# Design review: a minibinder against oxidized purine nucleoside triphosphate hydrolase

The starting design was a 65-residue minibinder modelled with two helices lying against oxidized purine nucleoside triphosphate hydrolase from Agaricomycetes. All structures and outcomes here were computed, not measured, with each design judged at its predicted interface.

Target sequence: MADVPPGVVHSEPLVETASGGADVKWTAYEKTKQYTNAFILQDGKILLGYKKRGIGEGLWNGFGGKVEPGETPAQAAVRELKEEAGIEAPLRECGTLFFHVPGLENAFDIRLFVANEYSGEIIETDEMRPRWFSTGDATADLEPIPYAKMWADDVYWIPHLLAGEKFAGRADFTADSNTMTKYWFGKEVEA

Starting binder sequence: MSEEARELMREADELHQRMRELAQTDPSKRKYELAQELAKIIMSGDPEALKKLQEAFEEYEKKVQ

The predicted pose of the binder on its target:
């Protein structure tokens, strides 16, 4: 039986889809913080934001942040999407990720969300610069998903997001957060 | 995973890291096209496709050095 890494949260059985890195134990952690990451996936394109500051500065990502006291992850995802991109959407949970970065006090417990429609006007904020990317063959002059300017793990789970498959995984990063020391990704078995 | 699948993932991860390193200095969208193909290969587990992608990336890398 394949062991799901510590910290990975899932409601259905997972089948491993990718794993690798050093032959070492998963890094021990003391505390976690809950975060969200939300995506709009519509008409063969995905909305991402360029992170202007903070964790992940200089990389493209979905929209999200820390879950605040008194919020559910779903409530935080909706709030962060409005704050960072100016829009509202019927977000639904699509996966979970657990990250460990040496030197940070807390590991990251990330809930991921997706919607296929949104309302409002997409705006640039002090934190994020939104842009549409193509999810497949280039159409209407959209750039392909910029995996090379995203966190190293994204190539292992964004394809599941695009396919409508629920996923989960863990990545232990190097101290500079640039590469993964060890990783495991899986997807839920469809009922 | 099979040993073949583990080897494919190791090779894919190494290639991805080289693409990400190149992205630090190369403004071209070509690196994004190559990384998108890599994500598809990770999903399919096709070792022949990975080999072809490695060759395409190495050819591109030479051009931008």
């Amino acid at each position: 039986m394949a062991d799901v890494p510590p910290g990975v949260v899932h409601s259905e059985p997972l089948v491993e889809t990718a794993s690798g890195g050093a032959d070492v134990k998963w890094t021990a952690y003391e505390k976690t913080k809950q975060y969200t990451n939300a995506f709009i996936l519509q008409d063969g394109k995905i909305l991402l934001g360029y992170k202007k500051r903070g964790i992940g500065e200089g990389l493209w990502n979905g929209f999200g942040g820390k879950v605040e006291p008194g919020e559910t992850p779903a409530q935080a995802a909706v709030r962060e999407l409005k704050e960072e991109a100016g829009i509202e959407a019927p977000l639904r949970e699509c996966g979970t990720l657990f990250f460990h970065v040496p030197g940070l006090e807390n590991a990251f417990d990330i809930r991921l969300f997706v919607a296929n429609e949104y309302s409002g006007e997409i705006i640039e904020t002090d934190e994020m610069r939104p842009r549409w990317f193509s999810t497949g063959d280039a159409t209407a002059d959209l750039e392909p998903i910029p995996y090379a300017k995203m966190w190293a793990d994204d190539v292992y789970w964004i394809p599941h997001l695009l396919a409508g498959e629920k996923f989960a995984g863990r990545a232990d990063f190097t101290a500079d957060s640039n590469t993964m020391t060890k990783y495991w990704f899986g997807k839920e078995v469809e009922a | 995973m099979s040993e073949e699948a583990r080897e494919l993932m190791r090779e894919a991860d190494e290639l991805h890291q080289r693409m990400r390193e190149l992205a630090q200095t190369d403004p071209s969208k070509r690196k994004y096209e190559l990384a998108q193909e890599l994500a598809k290969i990770i999903m399919s587990g096709d070792p022949e496709a990975l080999k072809k992608l490695q060759e395409a990336f190495e050819e591109y890398e030479k051009k931008v050095q």

On the binder's first helix, D13 hydrogen-bonded to target Y156, while H16, Q17, R20 and A23 lay against the target segments A148–V155 and N178–T179. Binder M1 and M9 reached a target strand at E16 and A18. The second helix ran from the target loop E143–K149 to the target helix bearing V155, Y156, P159 and H160.

Each trial changed the working design, meaning the best binder so far.

## Trial 1: M1->N + H16->D

The M1->N + H16->D variant was predicted to engage the target far less strongly than the starting design. Binder M1, in the N-terminal loop, had touched target E16, and binder H16 had rested on target A152 and V155. The variant could not be placed reliably. A carboxylate against that nonpolar patch may have been costly, but neither change was tested alone.

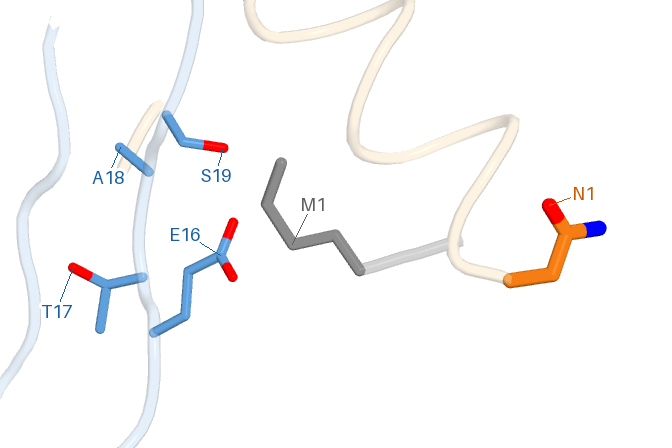
M1->N overlaid on the earlier pose, with the old side chain gray, the new one orange, and target E16, T17, A18 and S19 blue. Throughout, dashed lines are the polar contacts of just the one model drawn; the text counts only contacts that most of the models share.

## Trial 2: M9->Q

The M9->Q variant was dropped, with much worse predicted binding. Glutamine still met target A18 from the first helix, binder R6 gained a hydrogen bond to target S19, and binder A39 reached target V155. These contacts did not explain the loss, though a polar amide may have suited A18 less than methionine did.

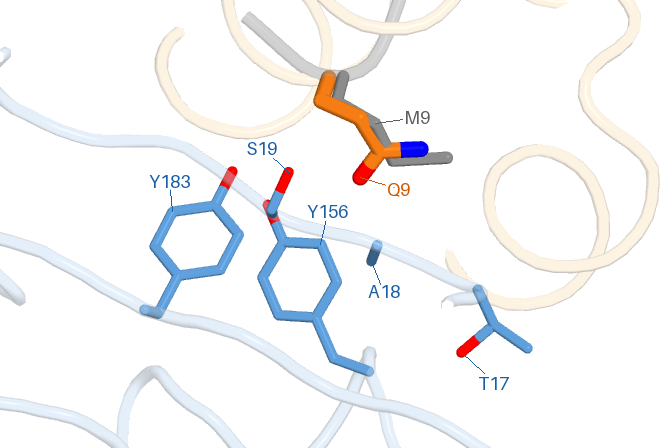
M9->Q beside target T17, A18 and S19.

## Trial 3: A35->I

With A35->I built in, the binder became a far looser partner in the prediction. The alanine, on the second helix, had sat against target Y147, and no dependable pose emerged with isoleucine. The larger, branched side chain probably did not fit so close to the ring.

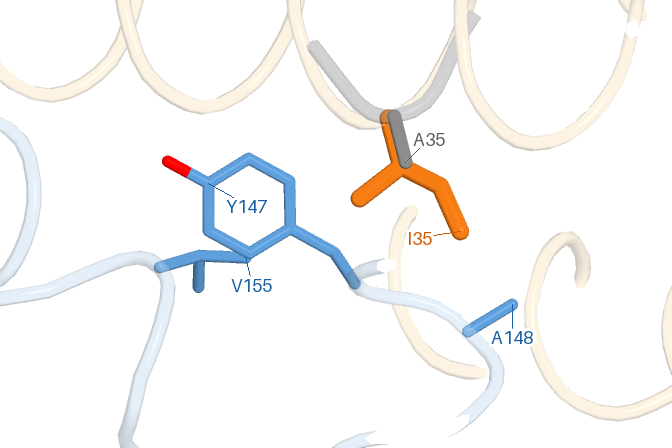
A35->I with target Y147, A148 and V155.

## Trial 4: Y32->L

For Y32->L, computed binding worsened sharply. The second-helix tyrosine had spanned target P146, A148 and K149. Leucine kept only P146, and binder A35 lost contact with target Y147. The shorter side chain apparently could not cover the loop as the flat ring had.

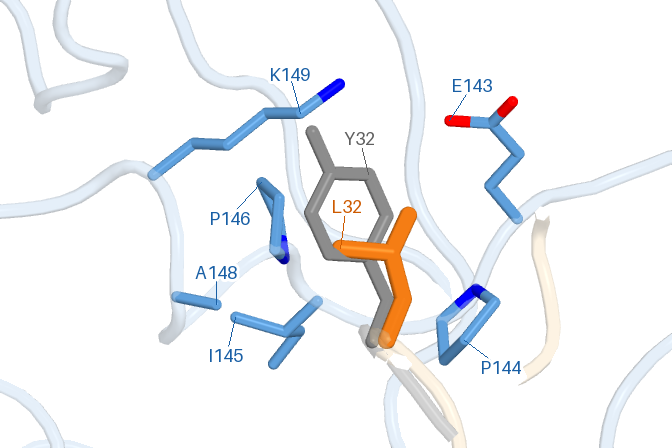
Y32->L near target P146, A148 and K149.

## Trial 5: R20->A

In the R20->A variant, predicted recognition of the target was far poorer than in the working design. From the first helix, arginine had lain against target A148 and A152 and hydrogen-bonded to the backbones of target M150 and N178, as well as the N178 side chain. A methyl group could supply none of those bonds, which may explain why the variant had no reliable placement.

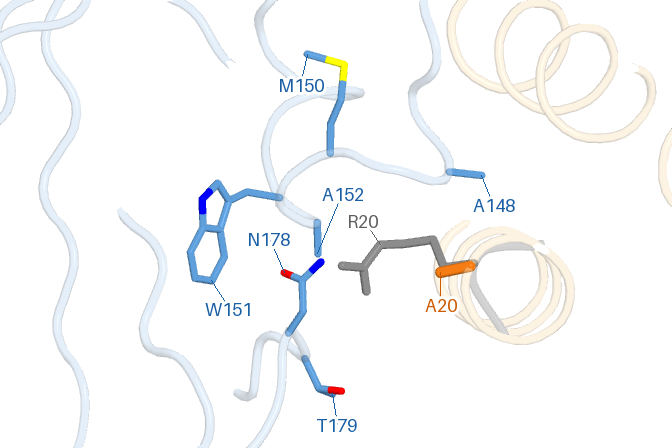
R20->A among target A148, M150, A152 and N178.

## Trial 6: R20->Q

When R20->Q was made, modelled binding went down steeply. Glutamine retained the contact with target A148 and the bond to the M150 backbone, but lost A152 and the bonds to N178. Binder Q17 also left target T179, while binder E33 gained target P144. Both replacements suggested that this site needed arginine's reach and multiple hydrogen-bond donors.

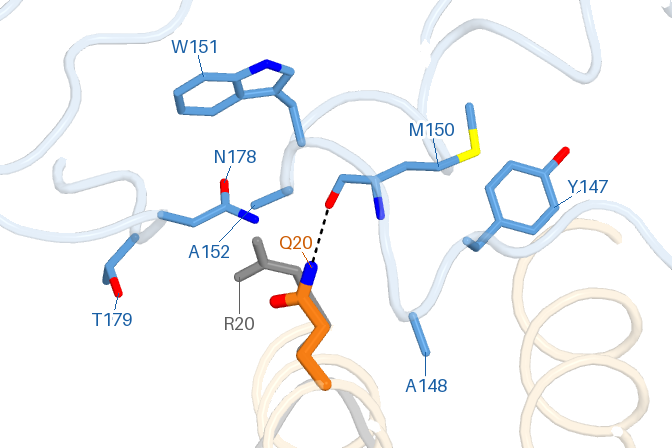
R20->Q with target A148, M150, N178 and T179.

## Trial 7: M43->S

The M43->S variant was predicted to engage the target much more weakly than the working design. Methionine, on the second helix, had covered target P159 and H160, whereas serine only grazed P159. Binder E33 and A39 picked up target P144 and V155 respectively, and binder K29 lost target E143. Uncovering the proline and histidine was the likely cost.

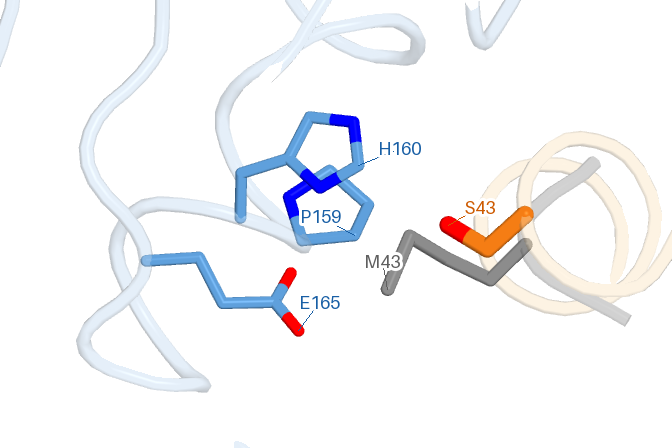
M43->S facing target P159, H160 and E165.

## Trial 8: K29->L + A39->Y

The K29->L + A39->Y variant was set aside, its computed binding far worse. On the second helix, K29 had met target E143 and A39 had nestled against target Y147. The variant's pose was uncertain. Crowding by tyrosine or the loss of a positive charge near E143 could each have contributed.

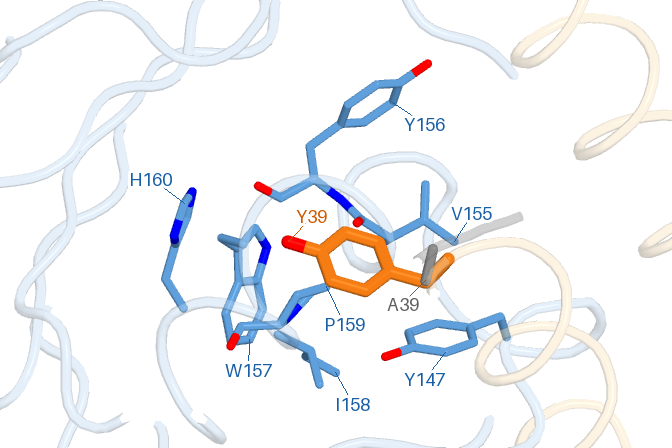
A39->Y overlaid on the earlier pose, near target Y147, V155 and P159.

## Trial 9: A39->G

Introducing A39->G gave the target a much looser predicted partner. It removed the methyl group that had touched target Y147, and no trustworthy pose remained. Both the lost packing and glycine's tendency to destabilize helices were plausible causes.

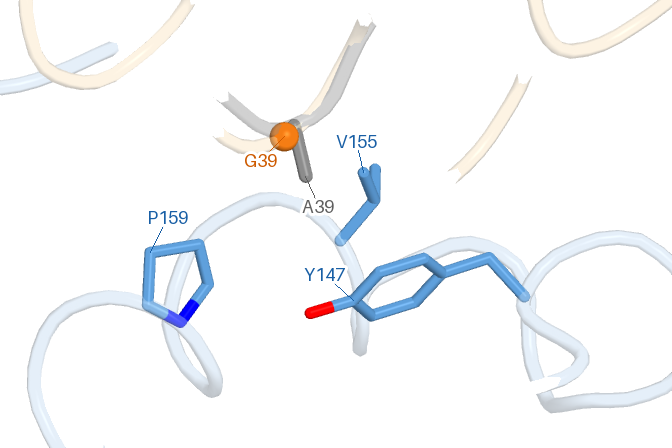
A39->G with target Y147, V155 and P159.

## Trial 10: Q24->M + A39->Q

For Q24->M + A39->Q, the predicted consequence was a large loss of binding. Binder Q24, on the first helix, had only brushed target K149, while A39 had sat directly on target Y147. The variant found no convincing placement. A longer, polar residue at 39 seemed the likelier problem, although the paired changes left that unproven.

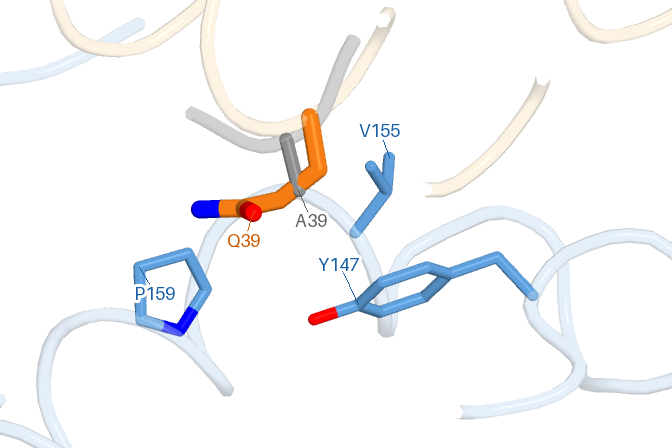
A39->Q beside target Y147, V155 and P159.

## Trial 11: M43->Y

In the M43->Y variant, predicted recognition improved, and it became the working design. Tyrosine preserved methionine's contacts with target P159 and H160 and added packing and a hydrogen bond to target E165. Elsewhere, binder M1 gained target A18, binder A39 gained target V155, and binder A35 lost target Y147. The ring appeared to cover the patch while carrying a hydroxyl out to the carboxylate, something serine had been too short to do.

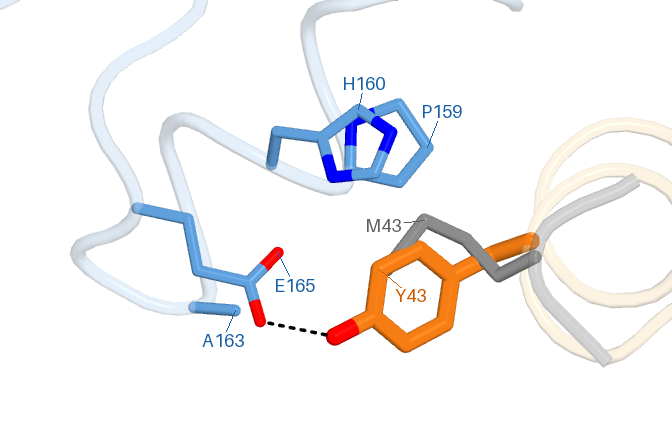
M43->Y with target P159, H160, A163 and E165.

## Trial 12: D13->T + E33->A

When D13->T + E33->A was made in the design now carrying Y43, expected binding fell sharply. Binder D13 had hydrogen-bonded to target Y156, while E33, on the second helix, had only skimmed target P144. No reliable complex was predicted. Threonine may have been a poorer partner for the tyrosine hydroxyl, but the two changes were not separated.

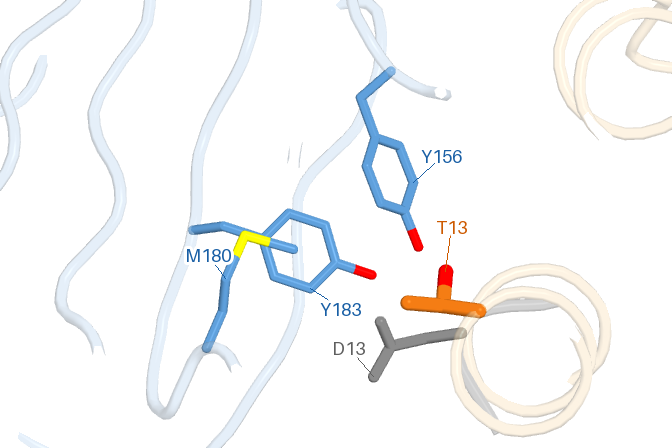
D13->T overlaid on the earlier pose, near target Y156, M180 and Y183.

## Trial 13: Y32->F

The Y32->F variant was computed to engage the target far less strongly than the working design. Tyrosine had lain on the target loop around P146, and removing just its hydroxyl left the pose uncertain. That group had shown no hydrogen bond to the target, so the contacts offered no explanation.

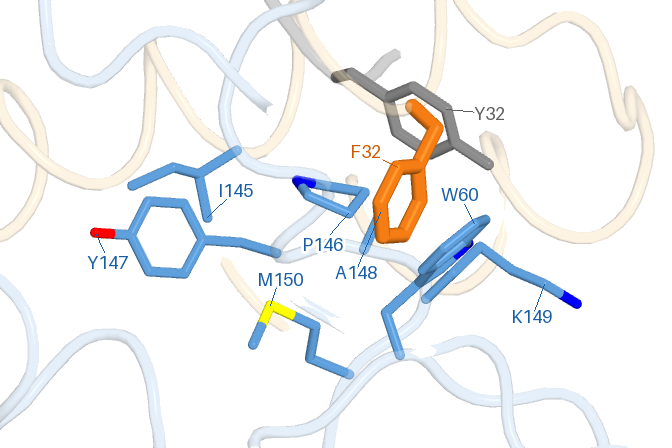
Y32->F overlaid on the earlier pose, beside target P146, A148 and K149.

## Trial 14: Q17->Y + Q36->S

The Q17->Y + Q36->S variant was dropped for much worse modelled binding. Binder Q17 had touched target T179. Binder Q36, on the second helix, had hydrogen-bonded to the target S134 backbone and rested on P144 and Y147. Without a dependable pose, added bulk at 17 and lost reach at 36 both remained possible causes.

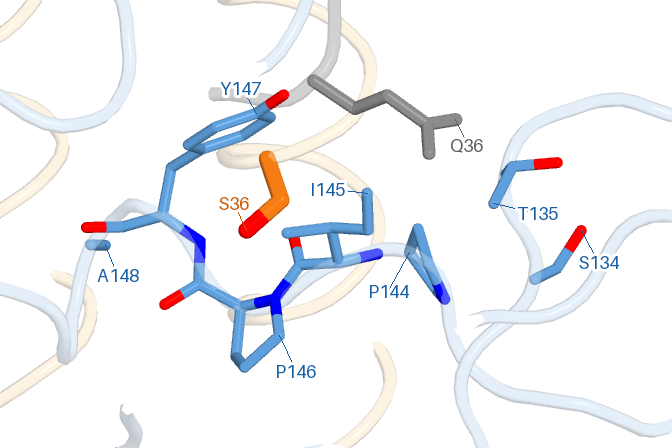
Q36->S overlaid on the earlier pose, with target S134, P144 and Y147.

## Trial 15: Q36->E + K40->R

With Q36->E + K40->R built in, the binder became a tighter predicted partner, and both changes were kept. Glutamate, similar in size to glutamine, stayed against target P144 and Y147 but lost the bond to the S134 backbone. One helical turn along, lysine had lightly touched target D137, and arginine brushed both G136 and D137. Arginine may have complemented that acidic residue better, but the contacts did not account for the gain, and neither change could be credited alone.

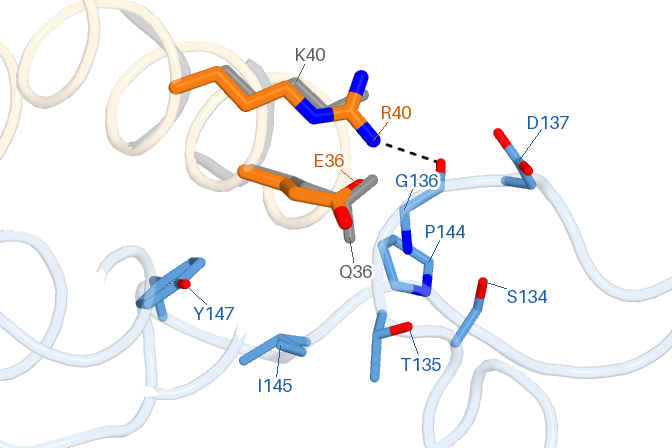
Q36->E + K40->R with target S134, G136, D137, P144 and Y147.

## The final design

The best design carried Q36->E + K40->R + M43->Y. Its predicted binding was far better than the starting design's, and its interface was modelled with confidence.

Final binder sequence: MSEEARELMREADELHQRMRELAQTDPSKRKYELAEELARIIYSGDPEALKKLQEAFEEYEKKVQ

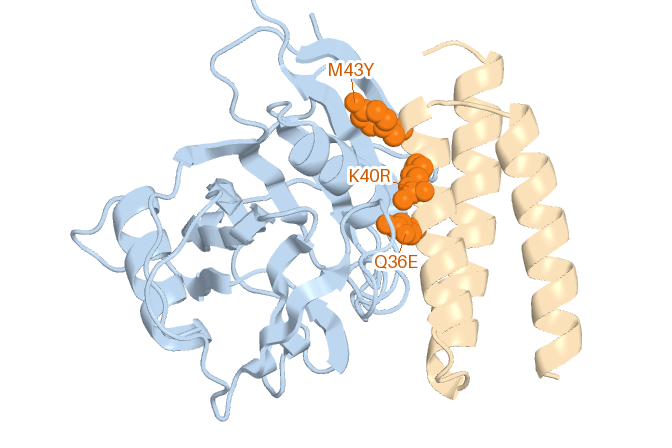
The whole final complex, with the target pale blue, the binder pale orange, and the changed side chains E36, R40 and Y43 as orange spheres.

## What this target wanted from a binder

On the binder's first helix, the predictions favored arginine at 20, bridging target M150 and N178, and methionine at 9 against target A18. Binder D13, H16 and Q17 also held contacts but were changed only in pairs. Binder A23 and the second-helix I42 contributed untested packing.

On the second helix, they favored tyrosine at 32 over the target's P146 loop, alanines at 35 and 39 near target Y147, and tyrosine at 43, covering target P159 and H160 while bonding to E165. Binder E36 and R40 were favored as a pair.

The predictions argued against shortening binder residues 20 or 43, putting glutamine at 9, enlarging 35, or replacing Y32 even with phenylalanine. At 39, glycine fared poorly alone, as did both paired changes that placed a larger residue there.